The target is an addiction module toxin of the HicA family from Micromonosporaceae.

Target sequence: MRRTDLIKKIHHAAVRAGTTFVLVREGGSHSIFRCGGQCIVVPRHREISEMTARGIMRDLDAVLGKDWWK

Starting nanobody, numbered sequentially along the chain: EVQLVESGGGLVQPGRSLTLSCAASGFISETEQVGWYRQAPGKQRELVAAIQSGATFYADSVKGRFTISRDNAKNSIYLQMNSLRPEDTALYYCARLEFTGDDIRLVWGQGTQVTVSS

The two are predicted to dock like this:
């Protein structure tokens, strides 16, 4: 999954949910975001493995709604 | 192209207030994340407050003391800082999160210094 596609997907879902999706800081290998209080770590690779992407999306179920990414 | 210019910084005593202003040279969509970051000496630049589609975020260290607001008619973002503490001393940047085709980046201005000292 492309990193930009994952981030746009979270961004649009956050807008729909009426919550924020903010970049807290950039690291050398990862970007640190918060979505509605949930801290998420996104690799800075152009392609993110499907396992990693699904893990991030599942971590956001509580904030964005169960299965929001489907 | 959209440029951000911060102002309103200064030297103040602990417990005082300041208002920071950020003037944008053009339109910023309501769905874009815009906000304030700060960089204290020896630390990384970190998010202080953000606003996106009317929703707000505050770092735990400033919650209850700082308020972000946006005036779309003036293309401006504000940070009201109350009950200032020495640990709030930093260079404050107004920033927006920009989506490019293959990446995401922060676009920010030159910064305005806030110094809280006795």
């Amino acid at each position: 999954m492309r990193r930009t596609d994952l981030i746009k997907k979270i961004h649009h879902a956050a807008v729909r949910a009426g919550t924020t999706f903010v970049l807290v800081r950039e690291g050398g290998s990862h970007s640190i975001f918060r979505c509605g209080g949930q801290c998420i770590v996104v690799p800075r690779h152009r392609e993110i493995s499907e396992m990693t992407a699904r893990g991030i999306m599942r971590d956001l179920d509580a904030v964005l709604g169960k299965d929001w990414w489907k | 192209e959209v440029q951000l210019v911060e102002s309103g910084g200064g030297l103040v005593q602990p417990g005082r207030s300041l208002t920071l202003s950020c003037a944008a040279s053009g339109f910023i969509s309501e769905t874009e994340q815009v906000g304030w970051y700060r960089q204290a000496p020896g630390k990384q630049r970190e998010l202080v407050a953000a606003i996106q589609s009317g929703a707000t975020f505050y770092a735990d260290s400033v919650k209850g003391r700082f308020t972000i607001s946006r005036d779309n008619a003036k293309n401006s973002i504000y940070l009201q800082m109350n009950s200032l503490r020495p640990e709030d001393t930093a260079l404050y940047y107004c920033a927006r999160l920009e989506f490019t085709g293959d990446d995401i980046r922060l676009v920010w201005g030159q910064g305005t210094q806030v110094t809280v000292s006795s």

All structures and outcomes here reflect a computer model's reading of the interface, and none comes from an experiment.

## Variant 1

Problem: The starting nanobody is the first parent. What does G101D, in its CDR3 loop, do?

Solution: The mutation is predicted to be neutral. Glycine only grazes target T4, and aspartate brushes target R2, T4 and K8 without forming a salt bridge. Binder T31 also loses its backbone hydrogen bond to target H11. The parent stays.

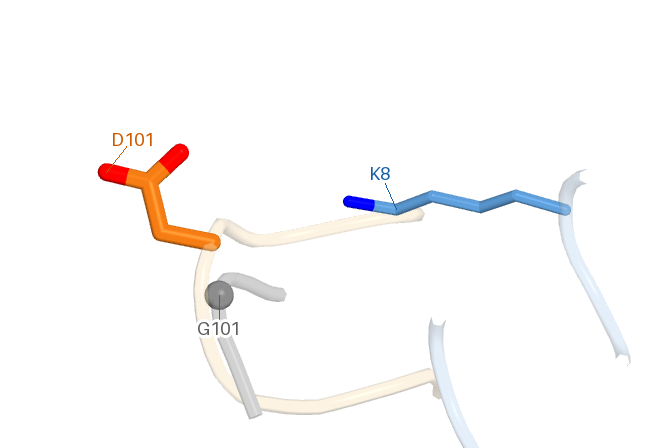
G101D beside target K8, with the old side chain in gray, the new one in orange and target residues in blue. Only one of the repeated predictions is pictured each time, with dashes for its possible hydrogen bonds; the text follows the consensus of the predictions, so the two can differ.

## Variant 2

Problem: How does the binder fare with A50F/G101Y, which adds aromatic rings to CDR2 and CDR3?

Solution: This pair is predicted to be strongly deleterious and is dropped. In the parent, A50 lightly touches target V22, as G101 does target T4. The variant cannot be placed reliably on the target. A ring may be too large for either site, but no contacts are available to confirm this.

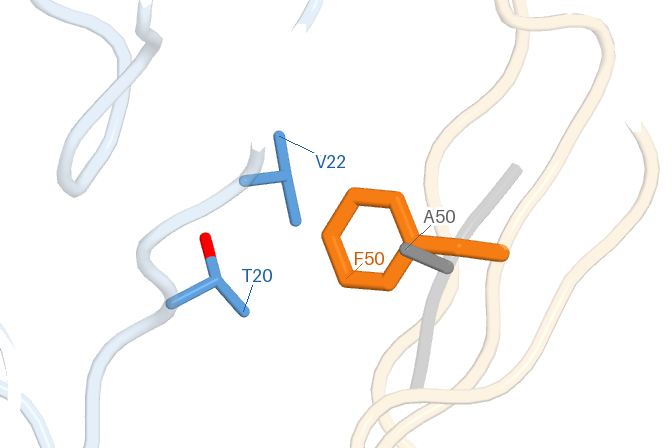
A50F with target T20 and V22.

## Variant 3

Problem: What follows from L97Y/D102R/D103W, all in CDR3?

Solution: A deleterious effect is predicted, so the parent remains. Its L97 packs against target L23, while D102 forms salt bridges with target R2 and R46, and D103 with target R3. The variant's binding mode is uncertain. Removing two acids near arginines could be costly, as could enlarging the leucine.

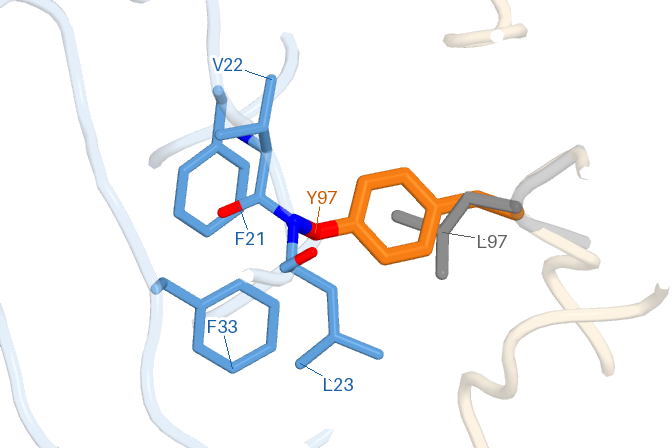
L97Y with target F21, V22, L23 and F33.

## Variant 4

Problem: How does the CDR3 combination G101D/D103E/I104V compare with the parent?

Solution: It is predicted to be beneficial and becomes the parent. Binder D101 gains a backbone hydrogen bond to target R2, and T100 gains one to target K8. V104 packs against both T4 and I7 of the target helix, where isoleucine engaged only I7. E103 gives up the salt bridge to target R3 and merely skims T4.

The loop may sit better along the helix, though no single mutation can take the credit, and G101D alone is neutral.

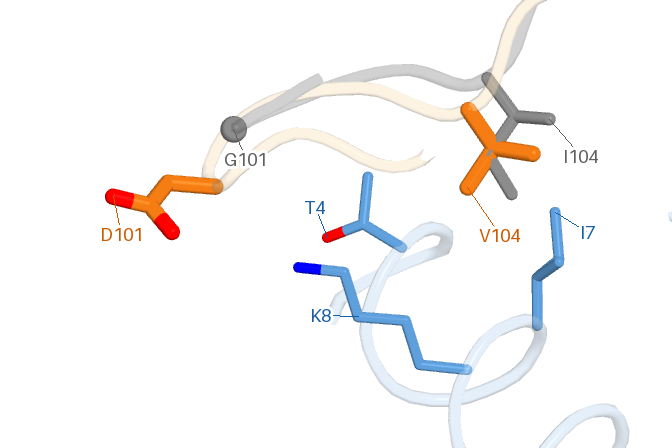
I104V and G101D with target T4, I7 and K8.

## Variant 5

Problem: What happens when F99I replaces a CDR3 ring with a branched aliphatic side chain?

Solution: The change is predicted to be beneficial and is carried forward. Isoleucine covers the same target helix residues as phenylalanine: I7, K8 and H11. Binder D101 now adds a backbone hydrogen bond to target T4 and a salt bridge with target K8, while T100 loses its bond to that lysine. The smaller side chain plausibly keeps the packing while letting the loop settle.

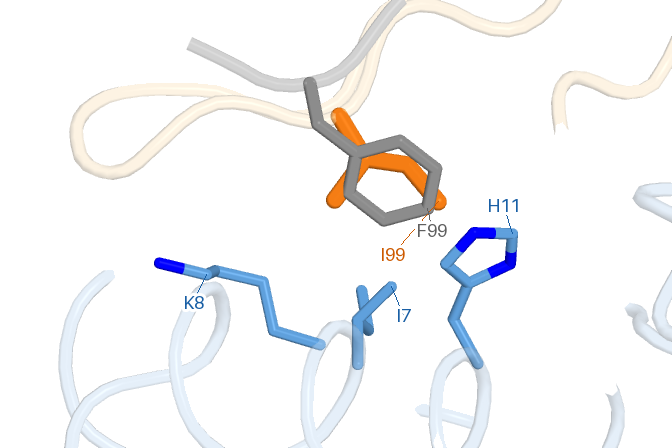
F99I with target I7, K8 and H11.

## Variant 6

Problem: What is the effect of Q33P/A55L, in CDR1 and CDR2?

Solution: Together they are predicted to be neutral, and neither is kept. Binder Q33 rests against target V22 and hydrogen bonds to the backbone of target L23, whereas proline has no donor and makes only glancing contacts. Meanwhile, L55 packs against target G18, T19 and T20, which alanine hardly reached, and binder T31 regains its bond to target H11. Gains and losses may cancel.

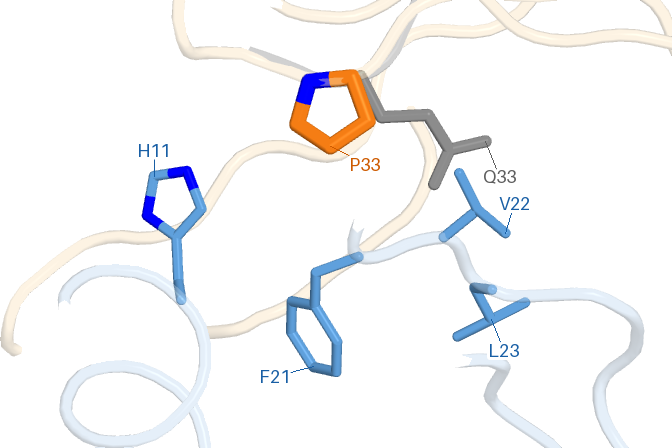
Q33P with target H11, F21, V22 and L23.

## Variant 7

Problem: F57D/T100I/V104T alters one CDR2 position and two in CDR3. What is the result?

Solution: The trio is predicted to be deleterious and is set aside. Binder D57 still contacts target V22 but trades aromatic packing against target R34 for a salt bridge. T104 keeps target I7 and hydrogen bonds to target R3, but no longer packs against T4. Position 100 stays peripheral, and binder Q33 loses its bond to target L23. The new polar contacts apparently fail to repay these losses.

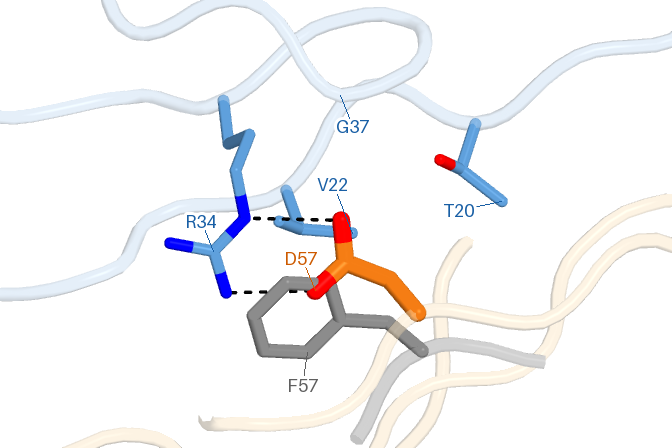
F57D with target T20, V22, R34 and G37.

## Variant 8

Problem: How does CDR3 respond to two glutamates, L97E/D102E?

Solution: The predicted effect is strongly deleterious, leaving the parent in place. E97 abandons the leucine's packing against target L23, and E102 loses the salt bridge to target R2. The hydrogen bonds from binder Q33 and L47 to the target strand at L23 and V24 also disappear. A charge in this hydrophobic patch is a likely cause, although L97E is not tested alone.

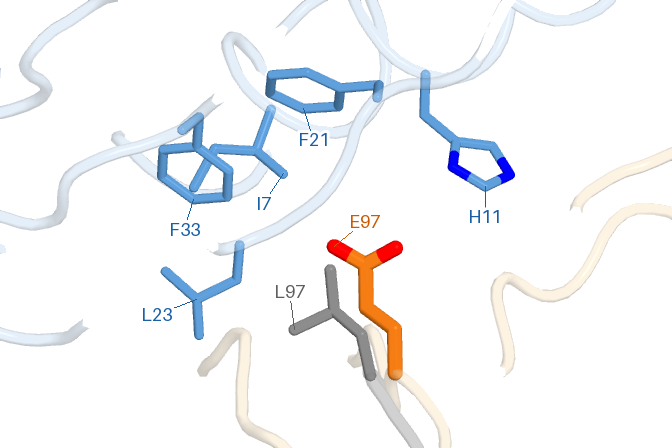
L97E with target I7, H11, F21, L23 and F33.

## Variant 9

Problem: F57Y adds a hydroxyl to a CDR2 ring. What does it do?

Solution: It is predicted to be neutral, and the parent is unchanged. Both rings lie against V22 and R34 on the target's strands, and the hydroxyl finds no new partner.

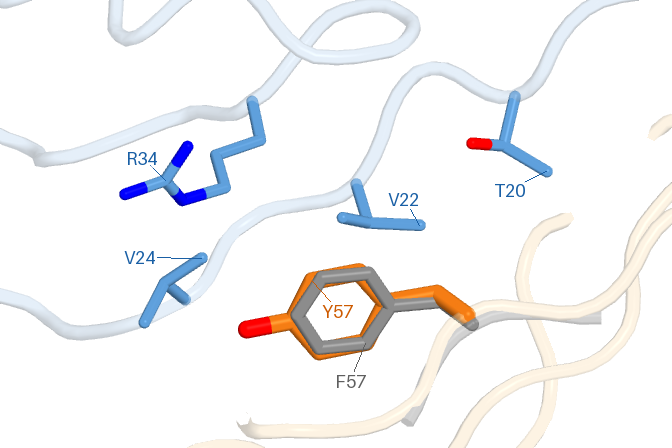
F57Y with target T20, V22, V24 and R34.

## Variant 10

Problem: What comes of enlarging a CDR1 side chain with V34I?

Solution: A neutral outcome is predicted. Neither valine nor isoleucine makes a lasting contact with the target, so the extra carbon seems to offer the interface nothing. Valine stays.

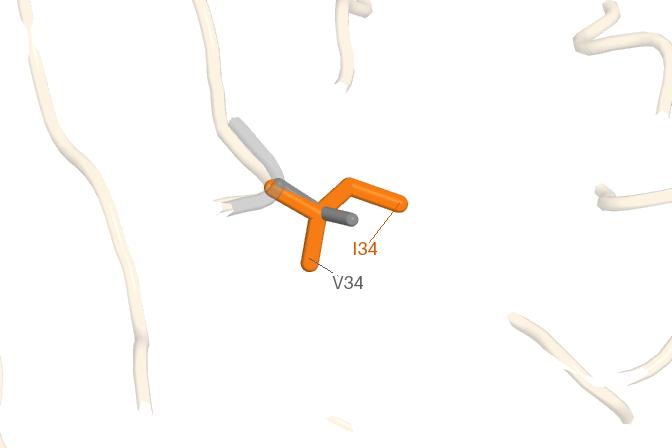
V34I, with no target residue near enough to draw.

## Variant 11

Problem: How does I99E, which puts an acid in CDR3, compare with the parent?

Solution: Glutamate is predicted to be deleterious and is not adopted. It still packs against target K8 and H11 and adds a hydrogen bond to H11, but loses target I7. Binder T31 and T100 gain backbone hydrogen bonds, while D101 loses its bond to target T4. Nonpolar contact with the helix appears to be worth more here than added polar bonds.

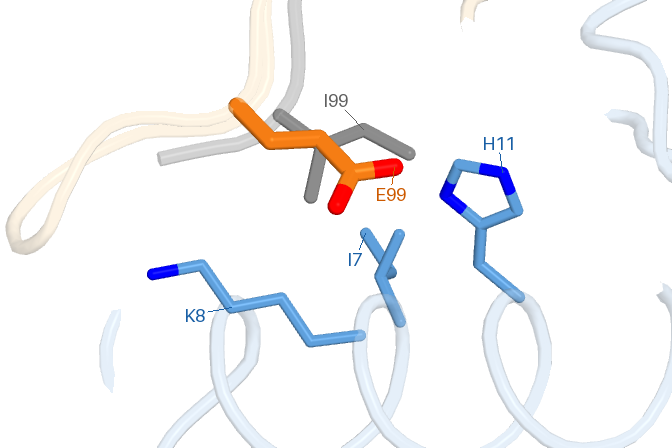
I99E with target I7, K8 and H11.

## Variant 12

Problem: T56D/T100V replaces a threonine in each of CDR2 and CDR3. What happens?

Solution: The pair is predicted to be strongly deleterious, so both threonines stay. Before and after, position 56 only skims target T20, and position 100 target T4 and K8. These contacts do not explain the result. The effect may be indirect, since binder I99 loses target I7 and D101 loses its backbone bond to target R2.

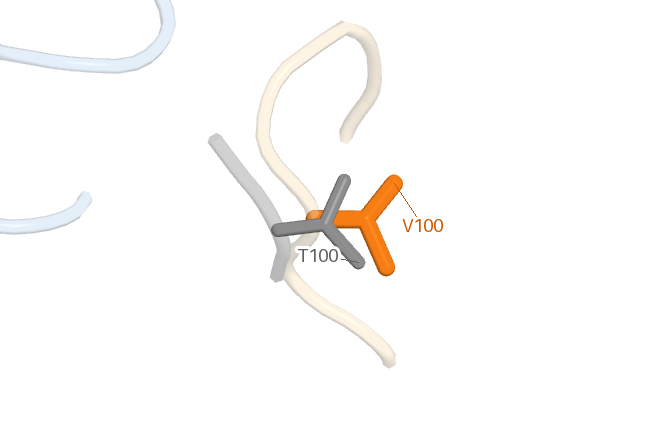
T100V, with no target residue close enough to show.

## Variant 13

Problem: What does Q33M/V104H do across CDR1 and CDR3?

Solution: It is predicted to be strongly deleterious and is discarded. Methionine keeps target V22 but cannot reproduce glutamine's hydrogen bond to target L23, and the backbone bond between binder L47 and target V24 also goes. H104 hydrogen bonds to target R3 and E26 and packs against target I7 and F33, giving up T4. Its bulk may shift the binder, and its new bonds do not seem to replace those along the strand.

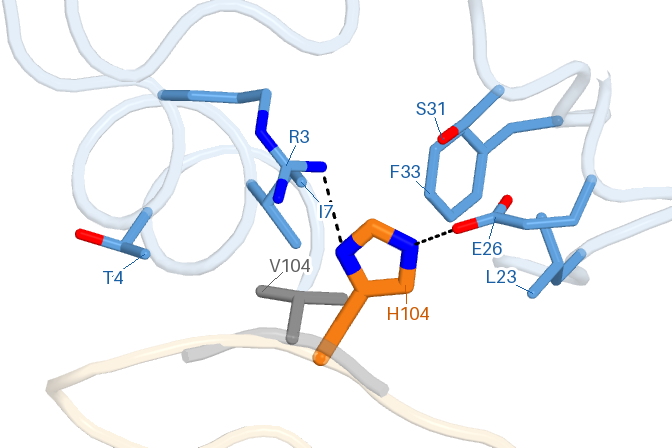
V104H with target residues including R3, T4, I7, E26 and F33.

## Variant 14

Problem: What is the effect of the single CDR1 mutation Q33F?

Solution: Phenylalanine here is predicted to be strongly deleterious, and glutamine is retained. The ring still meets target V22 but cannot hydrogen bond to the backbone of target L23, and binder I99 loses target I7. Proline also lacks that bond in the neutral Q33P/A55L, so either the ring's size adds to the cost or L55 compensates there.

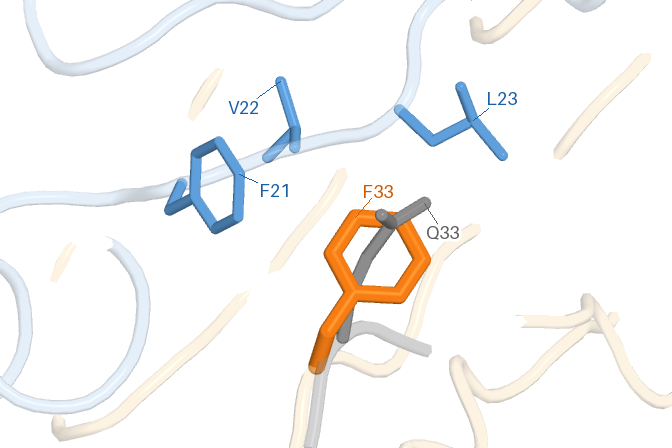
Q33F with target F21, V22 and L23.

## Variant 15

Problem: E103T removes a negative charge from CDR3. How does it fare?

Solution: The substitution is predicted to be neutral and is not carried forward. Both side chains only brush target T4. Binder I99 loses its packing against target I7 here too, which suggests that this loss alone need not be harmful.

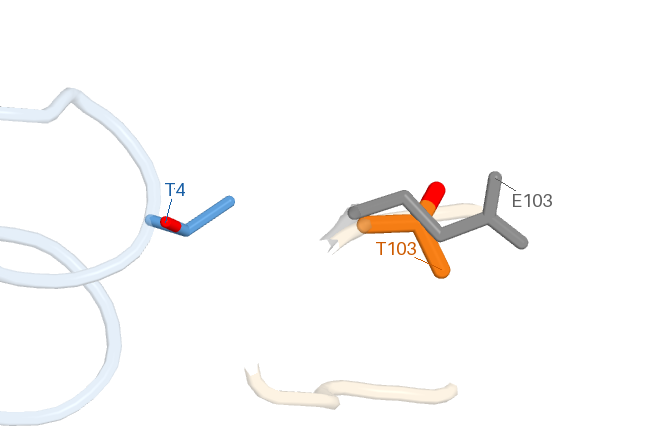
E103T with target T4.

## Variant 16

Problem: What follows when I99V shortens a CDR3 side chain by one carbon?

Solution: A strongly deleterious effect is predicted, so isoleucine stays. Of target I7, K8 and H11, valine holds only K8, and binder D101 loses its backbone bond to target R2. Valine is probably too short to span this face of the helix.

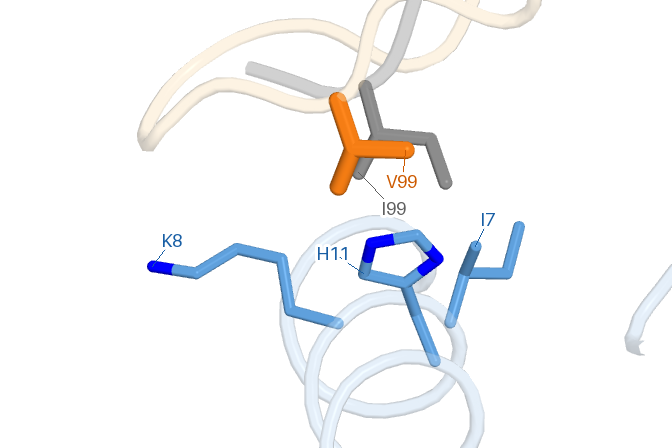
I99V with target I7, K8 and H11.

## Variant 17

Problem: T31D/T56S/I99L changes one residue in each CDR. What is the outcome?

Solution: The set is predicted to be deleterious, and the parent stands. Binder position 31 still packs against target V15, and position 56 still grazes target T20. Leucine at 99 keeps target H11 but loses I7 and K8. Its different branching is the likeliest explanation, though the other mutations may contribute.

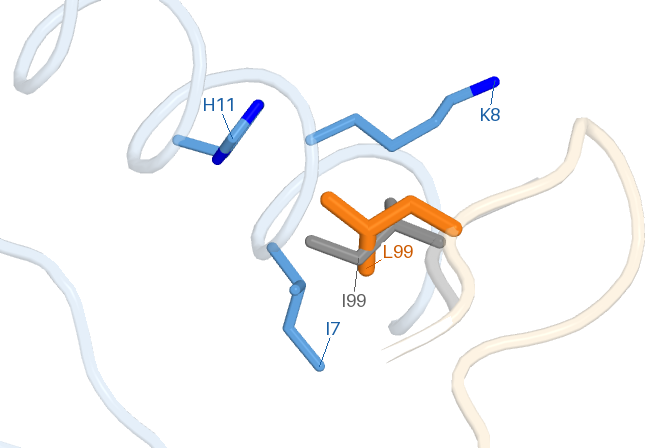
I99L with target I7, K8 and H11.

## Variant 18

Problem: F57Y/E98R joins the CDR2 tyrosine to a charge reversal in CDR3. How does it compare?

Solution: This combination is predicted to be beneficial, and both mutations are kept. Y57 packs against target V22 and R34 as phenylalanine does, and neither residue at binder position 98 contacts the target consistently. Since F57Y alone is neutral on the same parent, the gain points to E98R, by itself or with the tyrosine. The contacts do not reveal why.

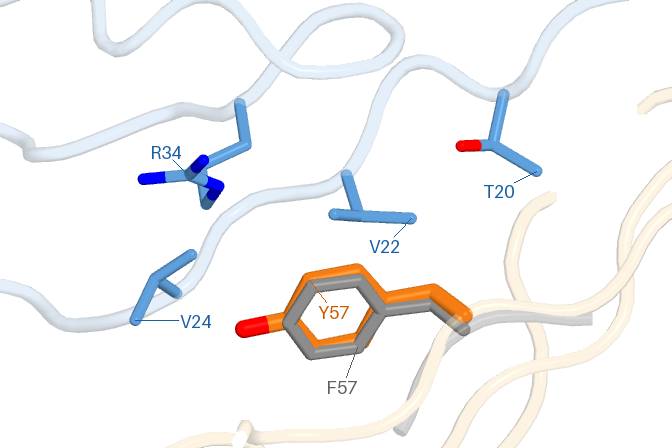
F57Y with target T20, V22, V24 and R34.

## What the target asks of a binder

The best design is variant 18, which carries F57Y/E98R/F99I/G101D/D103E/I104V and has a confidently modelled interface. Relative to the start, these mutations are predicted to be strongly beneficial.

Final sequence: EVQLVESGGGLVQPGRSLTLSCAASGFISETEQVGWYRQAPGKQRELVAAIQSGATYYADSVKGRFTISRDNAKNSIYLQMNSLRPEDTALYYCARLRITDDEVRLVWGQGTQVTVSS

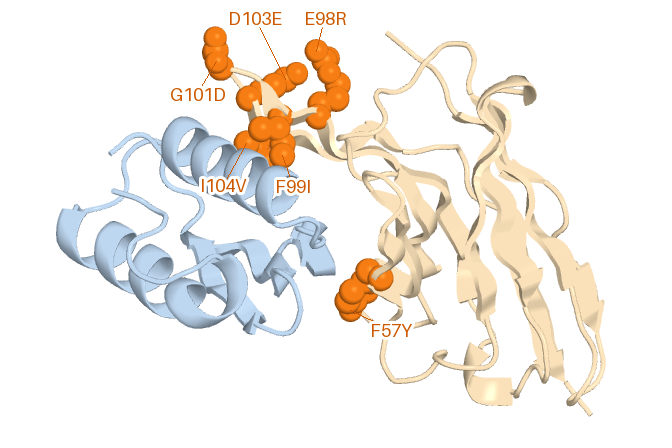
The final complex, with the target in pale blue, the binder in pale orange and side chains that differ from the start as orange spheres.

The predictions favor a binder that holds two neighboring surfaces. The first is the target strand from F21 to V24, whose backbone hydrogen bonds with binder Q33, Y37, L47 and Q52. Nonpolar packing surrounds these bonds, with binder L47 on target V22 and V24, L97 and L106 on target L23, and phenylalanine or tyrosine at 57 on target V22 and R34.

The second is the target helix. Isoleucine at binder position 99 spans target I7, K8 and H11 and is favored over phenylalanine, glutamate, valine and probably leucine. A compact valine at 104 covers target T4 and I7, while aspartate at 101 pairs with target K8 and makes backbone bonds to R2 and T4. Arginine at binder 98 is favored alongside Y57 despite having no steady contact.

The predictions argue against phenylalanine at binder 33 and against a shorter or acidic residue at 99. Less certainly, because the mutations come in groups, they disfavor rings at 50 and 101, replacing L97, an acid at 57, polar residues at 104 and the T56D/T100V pair. In these models, an extra salt bridge or hydrogen bond seldom makes up for disturbing the strand bonds or the helix packing.